The target is the acetolactate synthase 2 regulatory subunit from Ectothiorhodospira.

Target sequence: MNPQFQLLARPADGSLERILRTVRSRGFEVRDMHVRLDDDGHRYHVRLKVAGSRDPAMLARQLEKLCDVEHLAALHTAGAADEPANAPRMAAG

Starting minibinder sequence: SLREQYEEAKRIARLLSKVAKELRKSGDPAQQRLARHLRRVAKKYQRRSRALAKPGVIDRLPNS

Here is the predicted structure of the unmutated complex.
């Protein structure tokens, strides 16, 4: 219901601003944000909670296209759950 | 709209300031460096929101 993303991003100047701009430009509102630097000091670990009526998978694809973003995971509201192999996990195209 | 852009800049500035405050409390020097960076970004958003509110800048565009 409230999409959340976890990103690993390069700590380049402007990287966090580009992430925030992408969320806003795609029609989502940033509701919460957490950022920390990894122990190595080479990656931002970013967690975003966003709100919007548009498809969060589209936002995920746009965030993944940013050159600063090395990895993105969509987080679910429920904890980790095993799904049967024959259950759809998302609308496969 | 310019009003929506103004309000979003204020919201983002507030969120970034909150995260920076939390990072400073960690005591970890790397996170404190990140906190200083986030405050700079928050100030950029604060300046943007103030510029959007100024008469004679964006609010005076003739496209009503």
């Amino acid at each position: 219901m409230n999409p959340q993303f976890q990103l690993l991003a390069r700590p380049a100047d402007g990287s966090l601003e580009r992430i925030l701009r992408t969320v806003r430009s795609r029609g989502f509102e940033v509701r919460d944000m957490h950022v920390r630097l990894d122990d190595d000091g080479h990656r931002y670990h970013v967690r975003l909670k966003v709100a919007g009526s548009r498809d969060p998978a589209m936002l995920a694809r746009q965030l993944e296209k940013l050159c600063d973003v090395e990895h993105l995971a969509a987080l679910h509201t429920a904890g980790a759950a095993d799904e049967p192999a024959n259950a759809p996990r998302m609308a496969a195209g | 709209s310019l009003r929506e852009q103004y309000e979003e800049a204020k919201r983002i500035a507030r969120l970034l300031s909150k995260v920076a405050k939390e990072l400073r409390k960690s005591g970890d020097p790397a996170q404190q460096r990140l906190a200083r960076h986030l405050r700079r970004v928050a100030k950029k958003y604060q300046r943007r929101s103030r510029a959007l509110a100024k008469p004679g800048v964006i609010d005076r565009l003739p496209n009503s």

All structures and binding effects here are computed predictions that only experiments could confirm.

The first round changes R to N at position 48, in the binder's second helix, where the arginine sits near another positive charge, the target's R24. Predicted binding is about the same, so the starting design remains the parent, the best design so far on which each substitution is made. N48 has no lasting contact with the target, and the repulsion it removes seems to cost little.

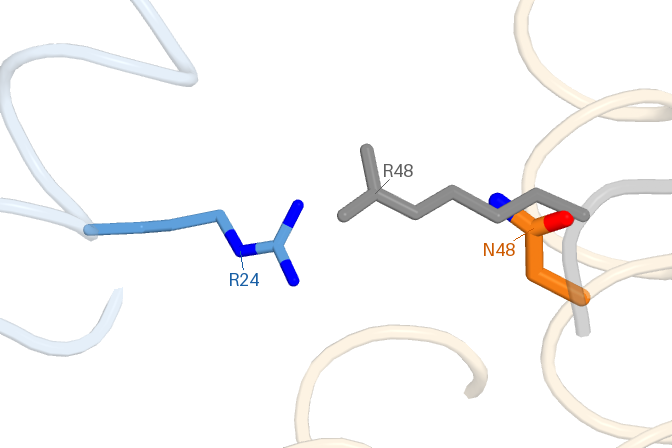
R to N at position 48 near target R24, with the old side chain in gray, the new one in orange and target residues in blue. The close-ups each come from a single predicted structure, whose polar contacts are dashed; a bond that most other predictions lack is treated as absent in the text.

Next comes Q to D at position 31, also in the second helix. The glutamine rests against the target's R36 and L37 and hydrogen bonds to the backbone of L37. Predicted affinity falls steeply, and the variant cannot be placed on the target with confidence. Aspartate is shorter and lacks glutamine's amide, so it probably cannot maintain that backbone bond.

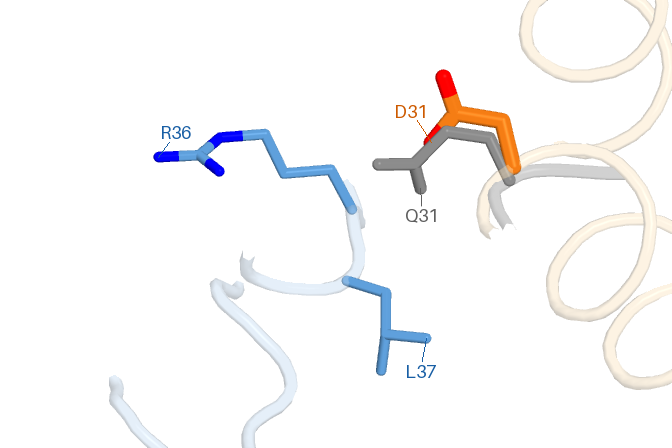
Q to D at position 31 beside target R36 and L37, with the variant overlaid on the parent's pose.

Round three tries Q to L at position 31, replacing the same contacts with target R36 and L37. This is a far poorer predicted binder, again with no reliable binding arrangement. Leucine offers similar bulk but no side-chain hydrogen bonds. Together, the two substitutions suggest that this site needs both glutamine's reach and its polar tip, and Q31 stays.

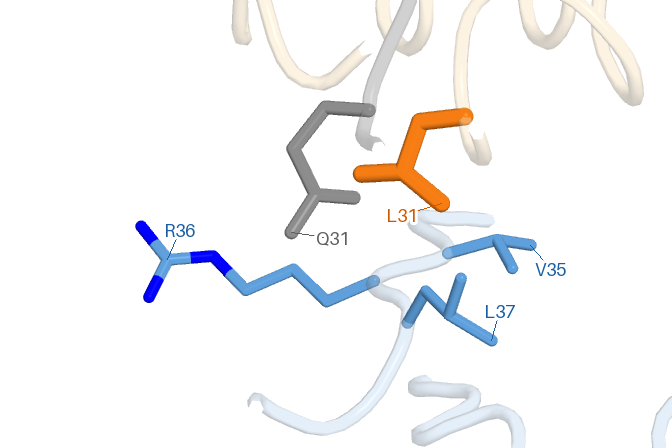
Q to L at position 31, with target V35, R36 and L37.

Round four changes P to L at position 62, a binder loop residue with no persistent target contact. Predicted affinity holds roughly level, and the parent is unchanged. The leucine does not engage the target either, which likely explains the indifference.

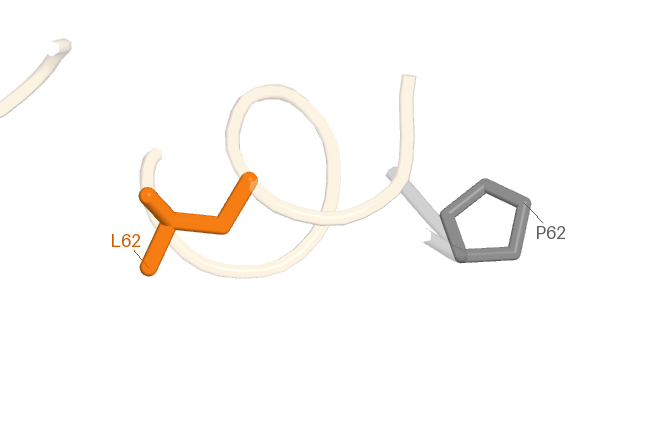
P to L at position 62, with the parent overlaid on the new pose and no target residue near enough to show.

In the binder's first helix, round five changes E to D at position 8, where the glutamate lies against the target's R24. The substitution is predicted to improve binding and joins the parent. D8 keeps that contact and adds a salt bridge to R24. Elsewhere, binder I12 picks up target R24 and V30, and binder Y45 meets target L20. Since the charge is the same, the benefit probably comes from geometry, with the shorter side chain placing its carboxylate better.

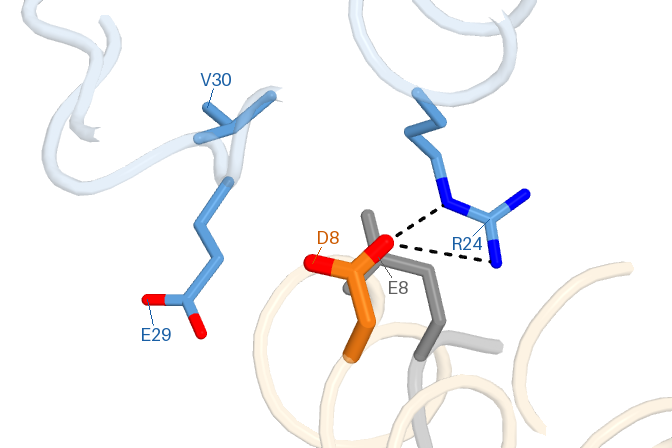
E to D at position 8, with target R24, E29 and V30.

Round six substitutes L to F at position 34, a second-helix residue nestled against the target's V35, R36 and Y44. The variant performs much like the parent in silico and is not kept. F34 retains those neighbors and adds target L37, but contacts shift elsewhere: binder V19 gains target M33, for instance, while binder I12 loses target R24 and V30. The gains and losses may simply cancel.

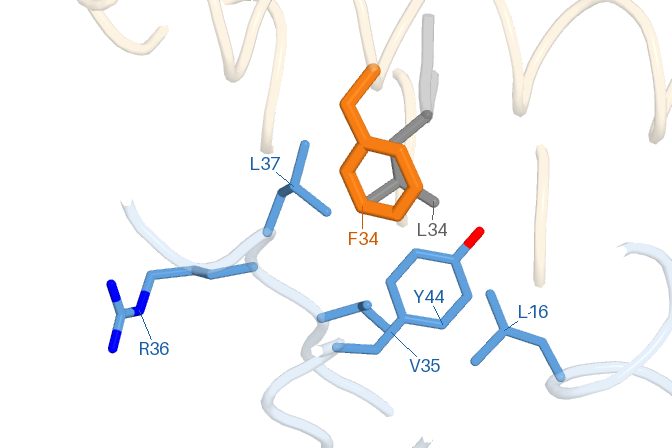
L to F at position 34, among target L16, V35, R36, L37 and Y44.

The same leucine, touching target V35, R36 and Y44, is changed in round seven: L to A at position 34. Predicted affinity falls sharply, so the leucine stays. Of those three partners, A34 reaches only Y44, and several first-helix contacts also disappear. A methyl group is probably too small to cover a surface that either leucine or phenylalanine can fill.

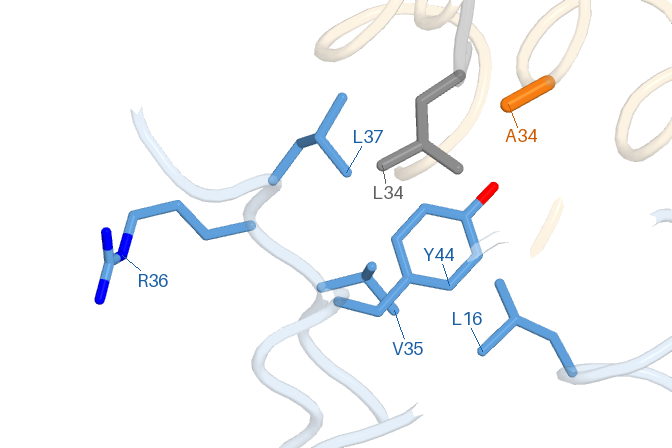
L to A at position 34, among target L16, V35, R36, L37 and Y44.

Round eight changes E to R at position 22, where the first-helix glutamate only grazes the target's H34. The variant outperforms in silico and becomes the parent. R22 forms a salt bridge with target D32, hydrogen bonds to the backbone of M33, and both lies against and hydrogen bonds to H34. Arginine's length, positive charge and multiple hydrogen bond donors appear well matched to this target strand, enough to outweigh some packing lost by binder L16.

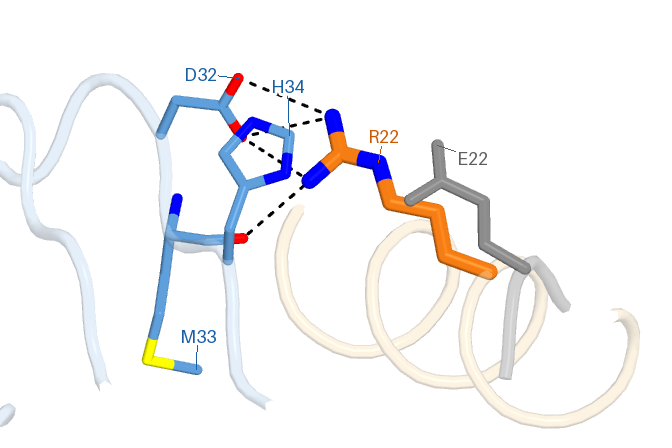
E to R at position 22, alongside target D32, M33 and H34.

Round nine changes I to R at position 12, a first-helix residue in contact with the target's R24. This is predicted to impair binding severely, and I12 is retained. The new arginine ends up close to target R21. Trading a hydrophobic side chain for a positive one beside the arginines of the target's helix likely replaces useful packing with repulsion.

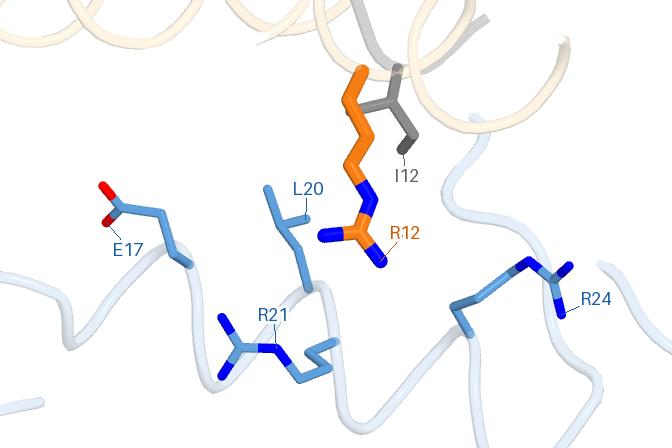
I to R at position 12, facing target E17, L20, R21 and R24.

One turn along the helix, round ten makes the substitution L to V at position 15. The leucine sits against the target's V30 and D32. Predicted affinity rises, and V15 is carried forward. The valine touches a different pair, target L20 and M33, while binder D8 gains a salt bridge to target R21 and binder R11 comes up against target R24. The smaller side chain may let the helix settle into a better fit on these hydrophobic residues.

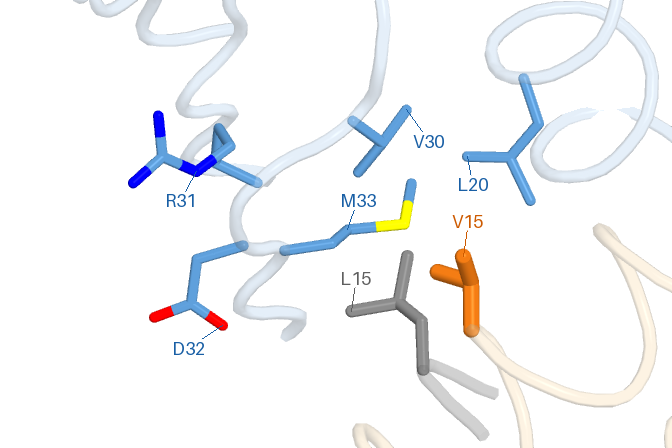
L to V at position 15, with target L20, V30, D32 and M33.

Round eleven follows with V to W at position 15, replacing the valine that touches target L20 and M33. The variant underperforms by a wide margin in silico and is set aside. W15 actually touches more of the target, spanning L20, V30, R31, D32 and M33, so the contacts alone do not explain the drop. With valine ahead of leucine and tryptophan far behind valine, a plausible reading is that there is little room here.

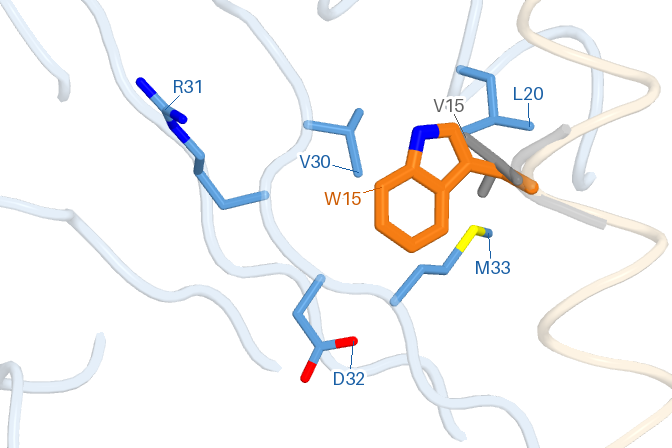
V to W at position 15, with target L20 and V30 through M33.

Round twelve changes D to Y at position 8, where the aspartate now forms a salt bridge with the target's R21. The result is a poorer predicted binder, so D8 remains. Y8 lies against target R21 and R24 and hydrogen bonds to the backbone of E17. These contacts apparently do not make up for losing a negative charge next to two arginines.

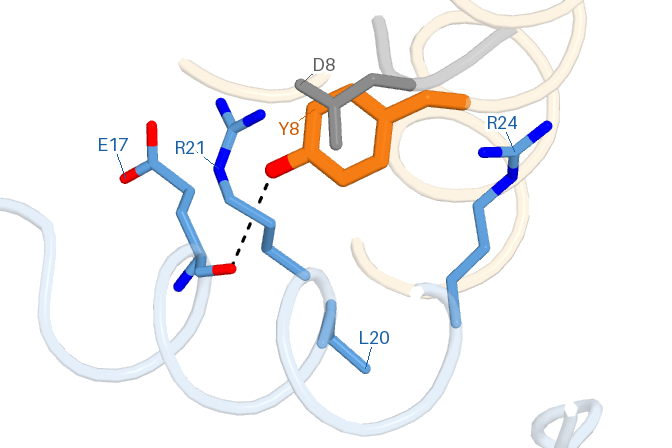
D to Y at position 8, facing target E17, L20, R21 and R24.

In round thirteen, the substitution is R to Y at position 11. This first-helix arginine presses against the target's R24, putting two positive charges together. Predicted binding hardly moves, and the parent stands. Y11 contacts target L20, R24 and V30 and hydrogen bonds to the backbone of L20. However, binder D8 loses its salt bridge to target R21, and binder Y45 its hydrogen bond to target E17, which may offset the gains.

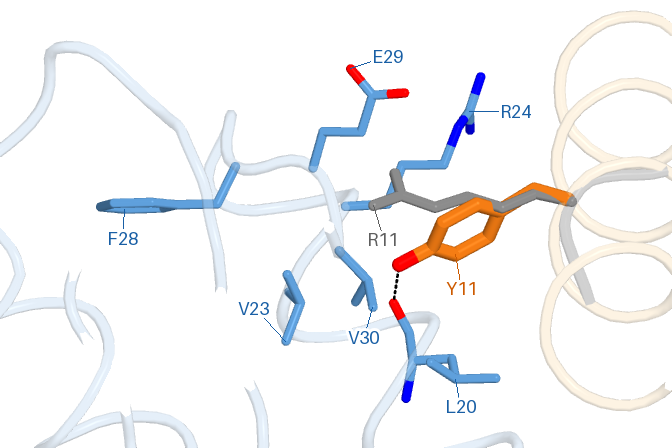
R to Y at position 11, with target residues including L20, R24 and V30.

Round fourteen changes V to M at position 19, where the first helix meets the target's M33 and V35. The variant is about level with the parent in silico and is not adopted. M19 keeps both partners and also reaches target H34. The site seems to accept either hydrophobic side chain, with no clear reward for extra length.

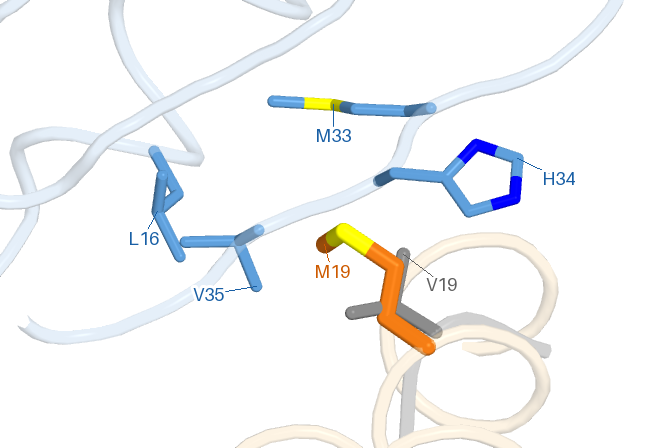
V to M at position 19, with target L16, M33, H34 and V35.

Round fifteen revisits L to F at position 34 on the current parent, whose leucine touches the target's R36 and Y44. Predicted affinity is again essentially unchanged, and L34 stays. The phenylalanine keeps target Y44 and exchanges R36 for V35 and L37. Leucine probably already supplies as much bulk as this site needs.

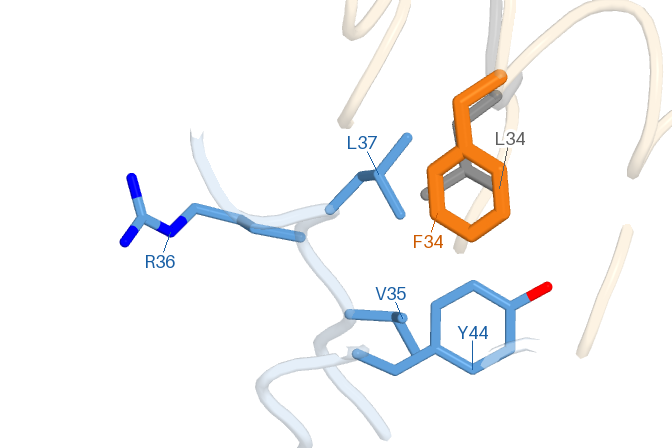
L to F at position 34, beside target V35, R36, L37 and Y44.

Round sixteen changes R to L at position 11, where the arginine still lies against the like-charged target R24. The variant is a better predicted binder and becomes the parent. L11 nestles against target L20, R24 and V30. Binder E4 gains a salt bridge to R24 and binder E7 also touches it, although binder Y45 loses its hydrogen bond to target E17. Tyrosine also removed the positive charge and reached the same three residues, so leucine's advantage may be that it fits without breaking the salt bridge from binder D8 to target R21.

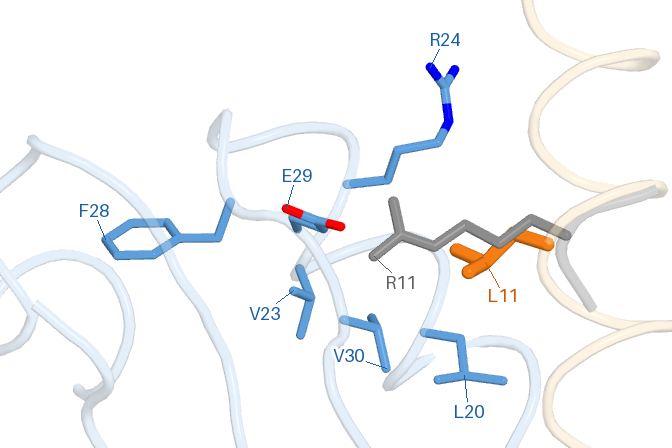
R to L at position 11, with target residues including L20, R24 and V30.

That variant is the best overall, a far better predicted binder than the start, with a confidently modelled interface. It carries E to D at position 8, R to L at position 11, L to V at position 15 and E to R at position 22.

Final sequence: SLREQYEDAKLIARVLSKVAKRLRKSGDPAQQRLARHLRRVAKKYQRRSRALAKPGVIDRLPNS

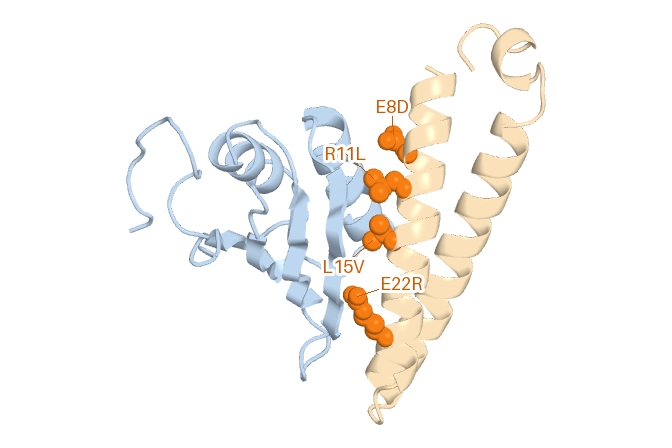
The final complex, with the target in pale blue, the binder in pale orange and side chains that differ from the start as orange spheres.

The predictions favor a binder that meets the target's R21 and R24 with negative charge, supplied by aspartate at position 8 with support from E4. Beside these, they favor modest hydrophobic side chains: binder L11, I12 and V15 together cover the patch around target L20, V30 and M33, while valine or methionine at position 19 extends the coverage to target V35. Along the target's strand, they favor arginine at position 22 for target D32, M33 and H34, glutamine at position 31 for the backbone of target L37, and leucine or phenylalanine at position 34 against target Y44.

The changes to avoid in the binder are a positive charge at position 12, tyrosine in place of the acid at 8, a very bulky residue at 15, a tiny one at 34 and loss of the glutamine at 31. The substitutions tried at positions 48 and 62 make little predicted difference.